How can a small protein grip a surface made largely of loops? This site, on a redoxin family protein from Bacteroidales, mixes glycine-rich backbone with a tryptophan, prolines and the polar side chains of a helix, so a binder must accommodate both oily and hydrogen-bonding groups.

Target sequence: MRKSLLLVVTTLLLATTSCASKTSKKESLSTNTQETPMSIANPSNPDAIPATIVPISTELNGHDAFDSLKKKYRGKVVLIDFWATWCPPCRAAMKEVDLIKTELQKKGAVFVYITGETSPEAEWKNALQIISGDHYRLTDKQWSELGGELNMAGIPAYMLLNKDGSVAFSNITQGGYPGNSLLQNLIETALTK

Starting minibinder, 63 residues: VRIVRDVYFYLPDVGTVFQVEAIVDDDDDDDASSRTLHLRDVADGKRYSYDLKRRKLTLTDAN

Co-folded model of the target and the binder:
Amino acid sequence: MRKSLLLVVTTLLLATTSCASKTSKKESLSTNTQETPMSIANPSNPDAIPATIVPISTELNGHDAFDSLKKKYRGKVVLIDFWATWCPPCRAAMKEVDLIKTELQKKGAVFVYITGETSPEAEWKNALQIISGDHYRLTDKQWSELGGELNMAGIPAYMLLNKDGSVAFSNITQGGYPGNSLLQNLIETALTK
Amino acid sequence: VRIVRDVYFYLPDVGTVFQVEAIVDDDDDDDASSRTLHLRDVADGKRYSYDLKRRKLTLTDAN
């Protein structure tokens, strides 16, 4: 019987092979700005609260993406606005909300804007210059999954979160801009809890 | 039947933007998952019914 298979761990490997000199294919493979929020100043009003692009993993499904977003804001009152750059009533509503937004932000309310890939990235980044708050751009897959989970009837649509993450208000199943009087009252009430 | 204005709905699977014209709930008034959207394709004006629960789009009439 021949047993010869334990032969061969020759420690003759004195040559340190630096496979590390294998140039990586692309410098573009490094993770970049997706891990760091980016602030965008309003050039027409440099003193305005900036827009912040908040990275979110594109590998999360729609449920987990939204869940991670909500967890980020625990302890804060958050108004979530679902919109798109091609949605005229979404943009019109933002102009109305601007009339109350700065005061509410000073009181501690956070304004979160969620769009999808149907908003072209260049148009989206251009629009953000005048939309203070935190901005998320979901993939089409994430948008579809979340919209299905929430039974979203269309945009604009709004969800208000209490400091504990519970829902204070939602019109996601109806859509539409609910008006500043209602939004201001709901946000101020949530802030007092 | 609720008539709706200024609301838009996008279906990625179809790649189409719709204007929502009405929302129709079931008789049970408490089950949002049983609702139907009356949609108009913004590009060609054709009208559809969309069952939110079944995610089923049905051409209803171009009129």

All structures and binding effects here are computed, not measured. Each step alters the template, meaning the best design so far. Substitutions are always in the binder, and residues numbered above 63 belong to the target.

Q: Binder Val7, on the first strand, rests against target Gly154 and Gly175, while loop residue Pro12 grazes Asp140 and Ser144. What does p.Val7Leu/p.Pro12Arg do?

A: Predicted affinity increases greatly, and this becomes the template. Leu7 additionally reaches Ala153 and Ile155. Arg12 lies against Asp140, Lys141 and Ser144 and forms a salt bridge to Asp140, which now also hydrogen-bonds with binder Tyr10. Fuller packing and charge pairing may both contribute.

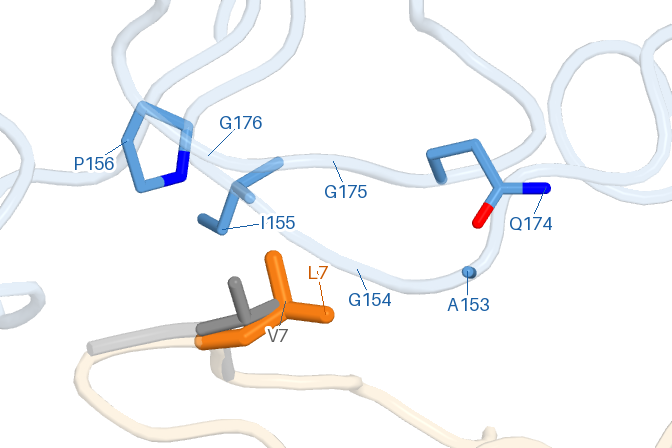
Substitution p.Val7Leu near target Ala153, Gly154, Ile155 and Gly175, with the old side chain gray, the new orange and the target blue. The close-ups each come from a single predicted structure, whose polar contacts are dashed; a bond that most other predictions lack is treated as absent in the text.

Q: Binder Arg12 pairs with Asp140, and Arg35 touches Thr173 and hydrogen-bonds to its backbone. How does p.Arg12Pro/p.Arg35Gln fare?

A: It is predicted to bind more weakly, so the template stands. Gln35 keeps the hydrogen bond without the packing, and Pro12 touches Asp140, Trp143 and Ser144. Losing both the salt bridge and Tyr10's bond to Asp140 probably matters.

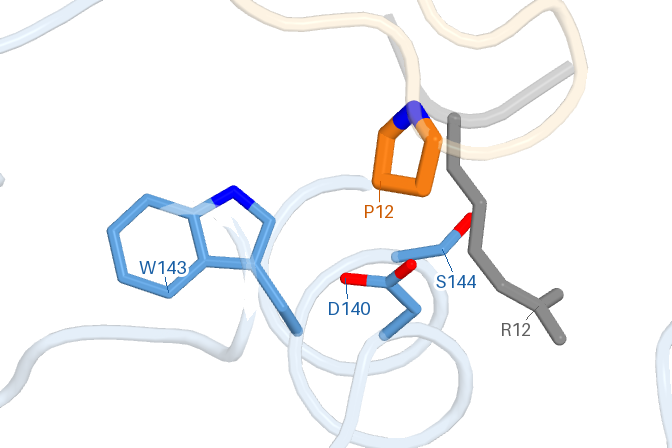
Substitution p.Arg12Pro beside target Asp140, Trp143 and Ser144, with the old binder superimposed.

Q: Binder Leu7 nestles against Ala153, Gly154, Ile155 and Gly175, and loop residue Ala32 brushes Asn151. What follows from p.Leu7His/p.Ala32Ile?

A: Predicted affinity decreases sharply, and neither substitution is kept. No reliable binding arrangement emerges, so the new contacts are unknown. A polar histidine may suit leucine's niche poorly.

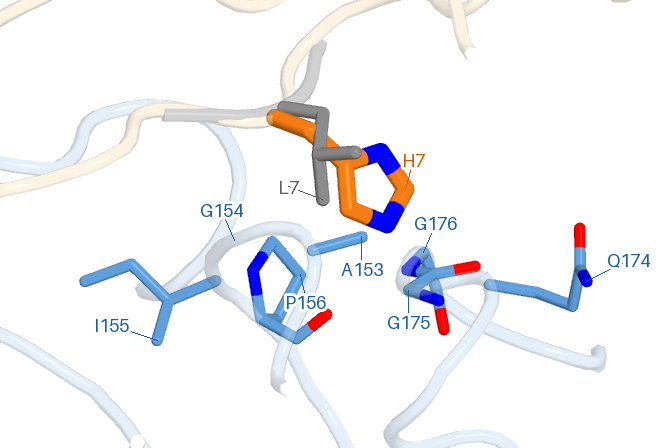
Substitution p.Leu7His, overlaid on the template's pose, near target Gly154, Ile155 and Gly175.

Q: What about p.Arg12Pro/p.Ala32Pro, replacing Asp140's salt-bridge partner and the alanine that skims Asn151?

A: The variant is predicted to bind much more weakly and is dropped. Pro32 hardly meets Asn151, and Pro12 touches Asp140 and Ser144. Again the salt bridge and Tyr10's hydrogen bond vanish, a likely cost, and the prolines may also strain their loops.

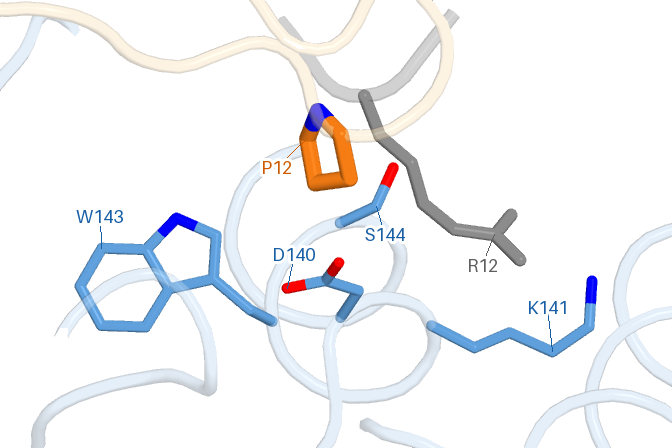
Substitution p.Arg12Pro with target Asp140, Lys141, Trp143 and Ser144.

Q: Binder Leu7 sits against the target glycines, while Tyr10 contacts Trp86 and Thr118 and hydrogen-bonds to Asp140. What happens with p.Leu7Phe/p.Tyr10Asn?

A: A large decrease in predicted affinity leaves the template unchanged. The binder cannot be placed with confidence. Phenylalanine may be too bulky, and asparagine too short to stand in for tyrosine.

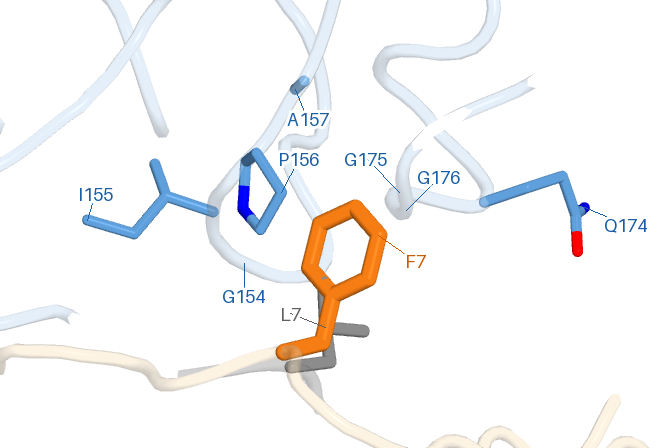
Substitution p.Leu7Phe, overlaid on the template's pose, near target Gly154, Pro156 and Gly175.

Q: With binder Leu7 against Ala153 through Ile155 and Ala32 just reaching Asn151, what comes of p.Leu7Tyr/p.Ala32Tyr?

A: Binding is predicted to be far weaker, and the pair is discarded. The modelled complex is too uncertain to show contacts, though the pattern suggests that rings fit poorly at position 7.

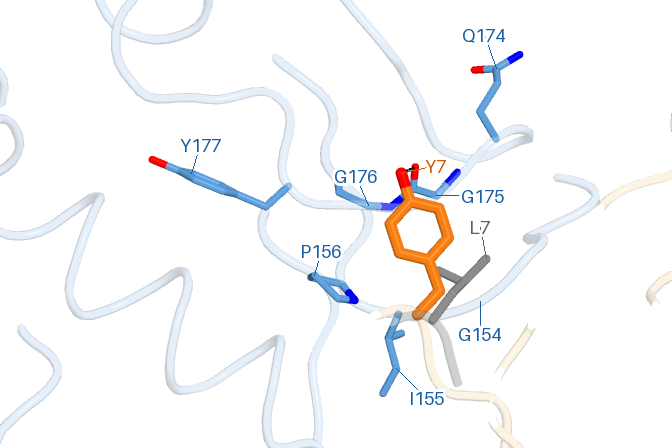
Substitution p.Leu7Tyr near target Gly154, Ile155, Gly175 and Tyr177.

Q: In the binder's loops, Ser34 has no lasting target contact and Leu52 only grazes Met152. What does p.Ser34Asn/p.Leu52Tyr change?

A: This design is predicted to bind more tightly and becomes the template. Tyr52 lies against Asn151 and Met152 and hydrogen-bonds to the backbone of Gly147 and Met152. Binder Arg35 gains a bond to Asn151's backbone, while Leu37 leaves Ala153. Since Asn34 makes no steady contact, tyrosine's ring and hydroxyl are the likelier explanation, although the step does not separate the substitutions.

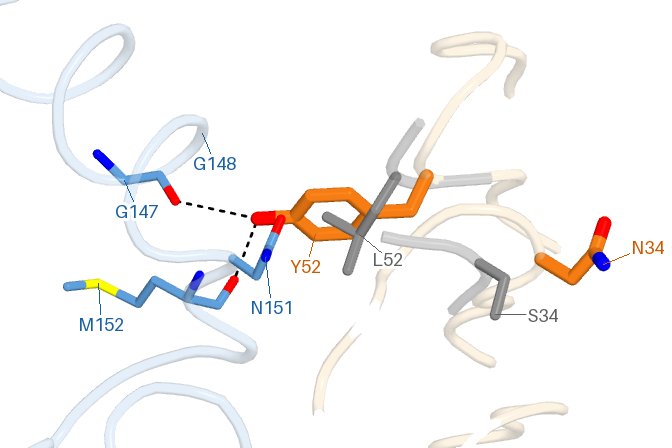
Substitutions p.Ser34Asn/p.Leu52Tyr with target Gly147, Gly148, Asn151 and Met152.

Q: Binder Leu7 still touches Ala153, Gly154, Ile155 and Gly175, and Ala32 now rests on Asn151. How does p.Leu7Ile/p.Ala32Leu compare?

A: Predicted affinity decreases, and the template stays. Leu32 reaches Asn151 and Thr173, while Ile7 meets Gly154, Gly175 and Gly176 but loses Ala153 and Ile155. Branching nearer the backbone probably gives isoleucine a less suitable shape.

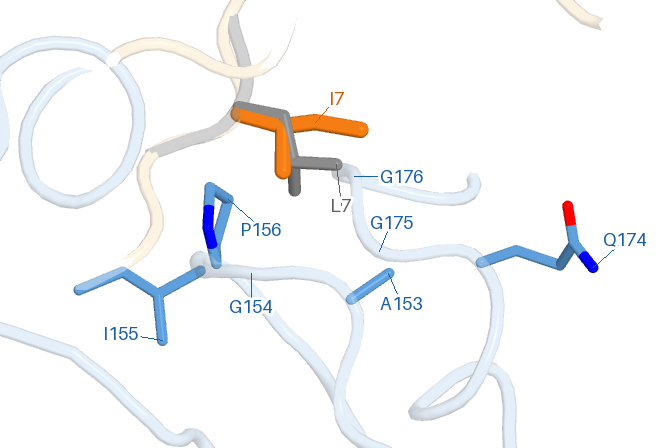
Substitution p.Leu7Ile near target Ala153, Gly154, Ile155, Gly175 and Gly176.

Q: Binder Val17, on the second strand, leans on Trp86, and Ala32 on Asn151. What is the effect of p.Val17Ile/p.Ala32Leu?

A: Predicted affinity increases, and both substitutions enter the template. Ile17 stays on Trp86, and Leu32 spans Asn151 and Thr173. Either larger side chain could bury more surface. Because Leu32 also appears in the previous step, Ile7 looks like the liability there.

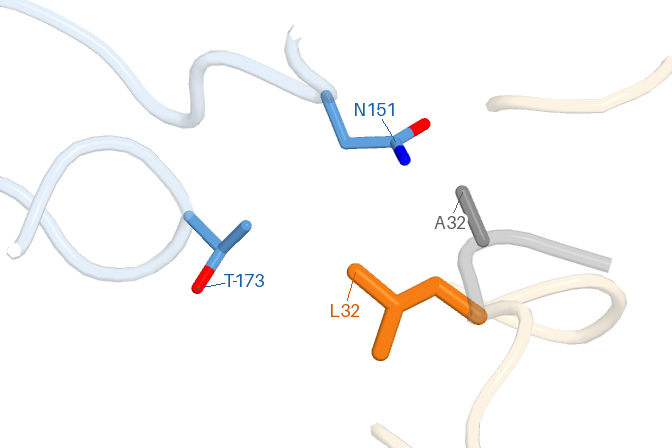
Substitution p.Ala32Leu beside target Asn151 and Thr173.

Q: Binder Arg12 pairs with Asp140, and Ile17 touches Trp86. Where does p.Arg12Glu/p.Ile17Leu lead?

A: To a steep decrease in predicted affinity, so neither is retained. Leu17 still meets Trp86 and Glu12 hydrogen-bonds to Ser144, but the salt bridge and Tyr10's bond to Asp140 disappear. Repulsion between glutamate and aspartate is a plausible cause.

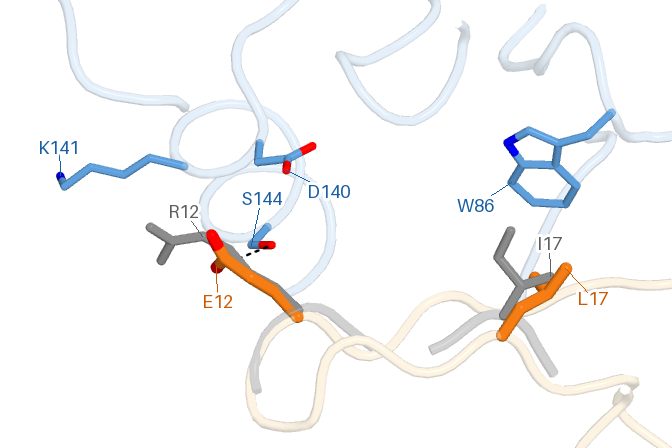
Substitutions p.Arg12Glu/p.Ile17Leu with target Trp86, Asp140, Lys141 and Ser144.

Q: Binder Tyr8 covers Trp86, Pro88 and Pro89 and bonds backbone to backbone with Ile155, while Phe9 touches Gly154. What does p.Tyr8Phe/p.Phe9Met bring?

A: The variant is predicted to bind far more weakly and is set aside. It docks differently: Phe8 keeps only the backbone bond, and Met9 lies on Cys87 and Pro89. Tyr8's hydroxyl, Phe9's ring or both may help seat the strand.

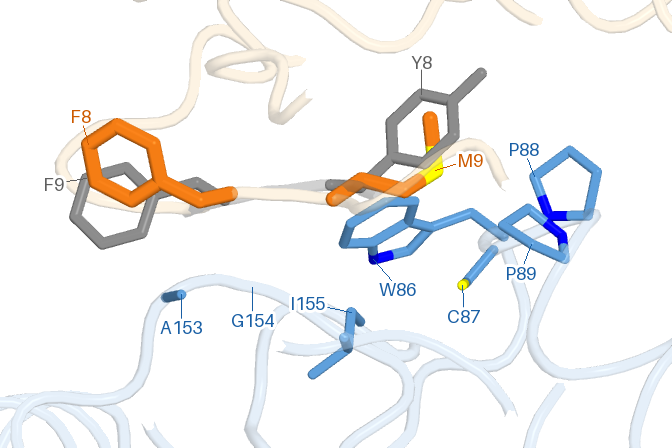
Substitutions p.Tyr8Phe/p.Phe9Met near target Trp86, Cys87, Pro89 and Ile155.

Q: Binder loop residue Arg2 hydrogen-bonds to Gln174, and Leu7 occupies its niche by Gly154. How does p.Arg2Tyr/p.Leu7Thr turn out?

A: Predicted affinity decreases greatly, and the template holds. Tyr2 finds no stable contact, Thr7 misses Ala153, and the binder shifts, taking Tyr10 off Trp86. Small, polar threonine probably fills the niche poorly, and the lost Arg2 bond may add to the cost.

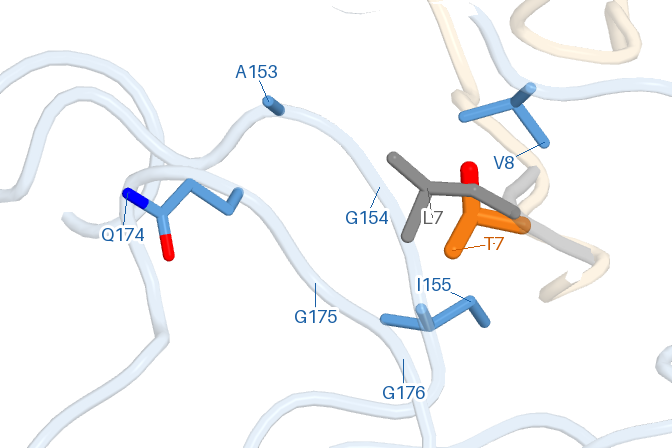
Substitution p.Leu7Thr near target Ala153, Gly154, Ile155 and Gly175, with the old binder superimposed.

Q: What if p.Arg2Met/p.Ile17Arg replaces the residues that bond to Gln174 and lean on Trp86?

A: Much weaker binding is predicted, and neither carries forward. Met2 touches Gln174 without a hydrogen bond, Arg17 remains on Trp86, and binder Tyr10 loses Asp140. A long, charged residue by the tryptophan may unsettle neighbouring contacts.

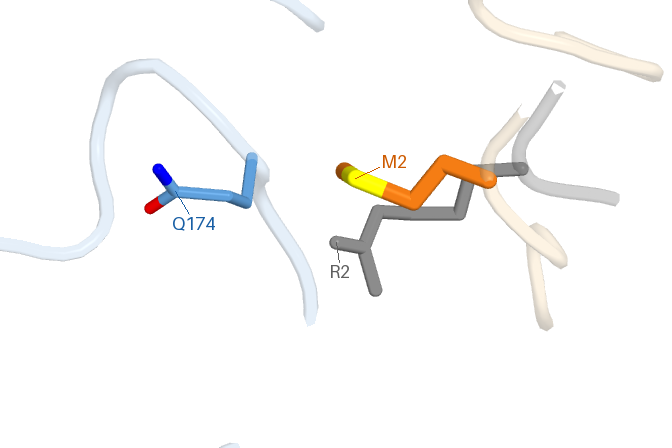
Substitution p.Arg2Met beside target Gln174.

Q: Binder loop residue Val4 has no consistent target partner, while Leu7 reaches from Ala153 to Gly175. What results from p.Val4Leu/p.Leu7Val?

A: Predicted affinity decreases markedly, so the template remains. Leu4 finds no partner either, and Val7 touches only Gly154 and Gly175. The binder shifts, gaining a bond to Asn151 but losing those from Arg2 and Tyr10. Valine seems too short.

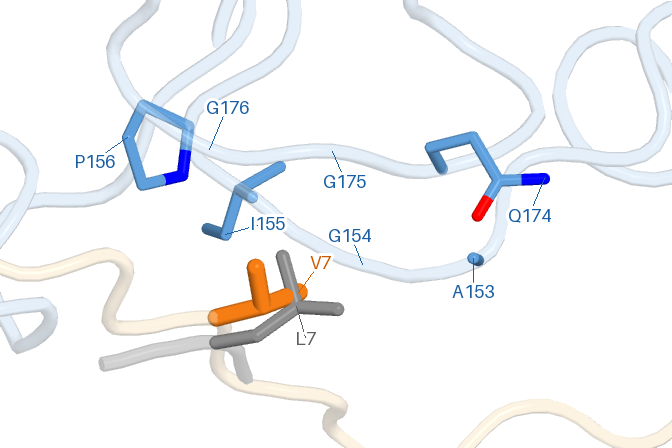
Substitution p.Leu7Val near target Ala153, Gly154, Ile155 and Gly175.

Q: Binder Tyr8 lies across Trp86, Pro88 and Pro89, and Arg35 bonds to the backbone of Asn151 and Thr173. What about p.Tyr8Glu/p.Arg35Asn?

A: This pair is predicted to bind much more weakly and is not kept. With no trustworthy pose, contacts cannot explain why. Glutamate would put charge against nonpolar rings, and asparagine lacks arginine's reach.

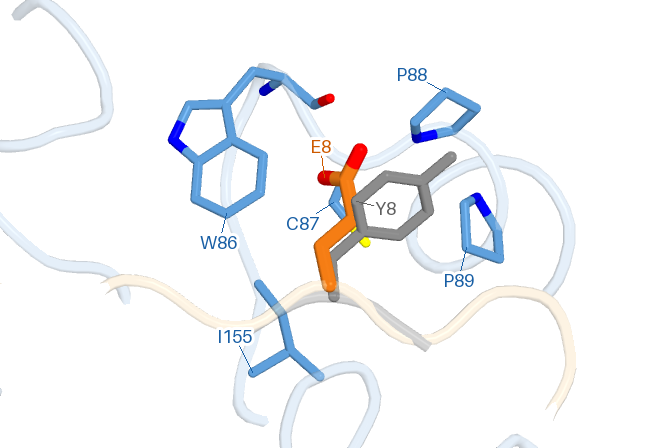
Substitution p.Tyr8Glu, overlaid on the template's pose, near target Trp86, Pro88 and Pro89.

Q: Binder Leu7 contacts the loops around Gly154 and Gly175, and Ile17 contacts Trp86. What does p.Leu7Val/p.Ile17Val do?

A: Predicted affinity decreases steeply, leaving the template in place. No dependable complex is modelled. Each valine removes just one carbon, which suggests that close packing matters at one or both positions.

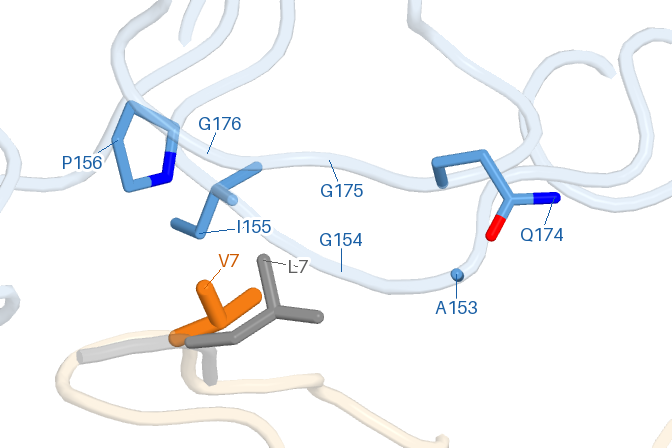
Substitution p.Leu7Val, overlaid on the template's pose, near target Ala153, Ile155 and Gly175.

Q: How does p.Arg12Pro/p.Arg35Gln behave on the current template, where Arg12 pairs with Asp140 and Arg35 bonds to both Asn151 and Thr173?

A: It is predicted to bind far more weakly and is dropped. Pro12 touches Asp140, Trp143 and Ser144 without a salt bridge, and Gln35 bonds only to Thr173. The penalty exceeds the earlier one, perhaps because Arg35 now has more to lose.

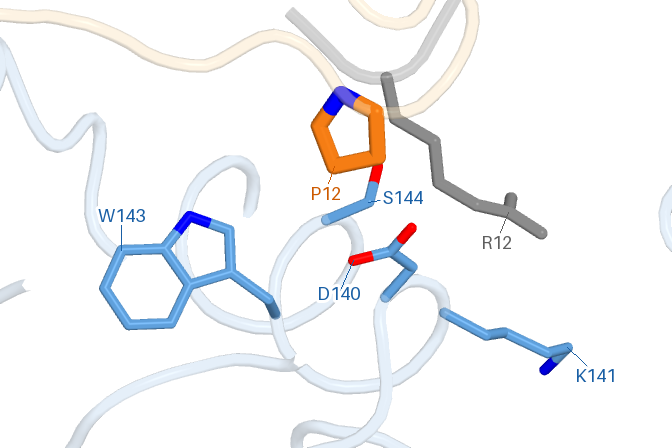
Substitution p.Arg12Pro among target Asp140, Lys141, Trp143 and Ser144.

The best design overall carries p.Val7Leu/p.Pro12Arg/p.Val17Ile/p.Ala32Leu/p.Ser34Asn/p.Leu52Tyr. Its interface is confidently modelled, and it is predicted to bind far more tightly than the starting design.

Final sequence: VRIVRDLYFYLRDVGTIFQVEAIVDDDDDDDLSNRTLHLRDVADGKRYSYDYKRRKLTLTDAN

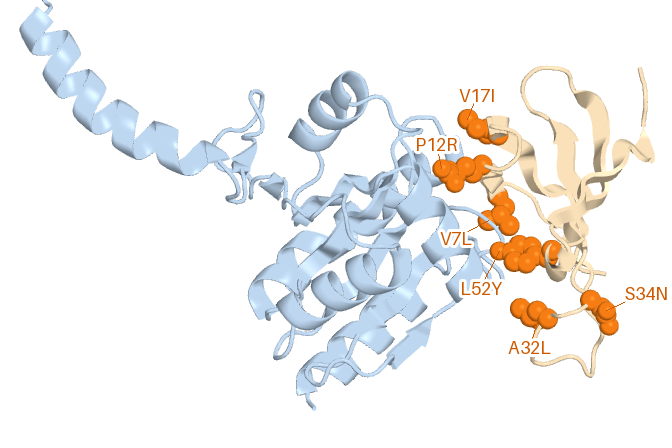
The final complex, with the target pale blue, the binder pale orange and the side chains that differ from the start as orange spheres.

Q: What does this target want from a binder?

A: Substitutions come in pairs here, so individual preferences are inferences. The predictions favor a first strand with leucine at position 7 against target Ala153 through Ile155 and Gly175. Binder Tyr8 covers Trp86 and the nearby prolines while bonding to Ile155's backbone, Phe9 rests on Gly154, and Tyr10 links Trp86 with Asp140.

Around that strand, they favor positive Arg12 opposite target Asp140, nonpolar Ile17 on Trp86, and Leu32 across Asn151 and Thr173. Long hydrogen-bonding side chains complete the interface, with binder Arg35 and Tyr52 reaching target backbone and Arg2 reaching Gln174. The predictions disfavor rings, polar groups or branching next to the backbone at position 7, proline or negative charge at 12, and disturbing the aromatic run from 8 to 10.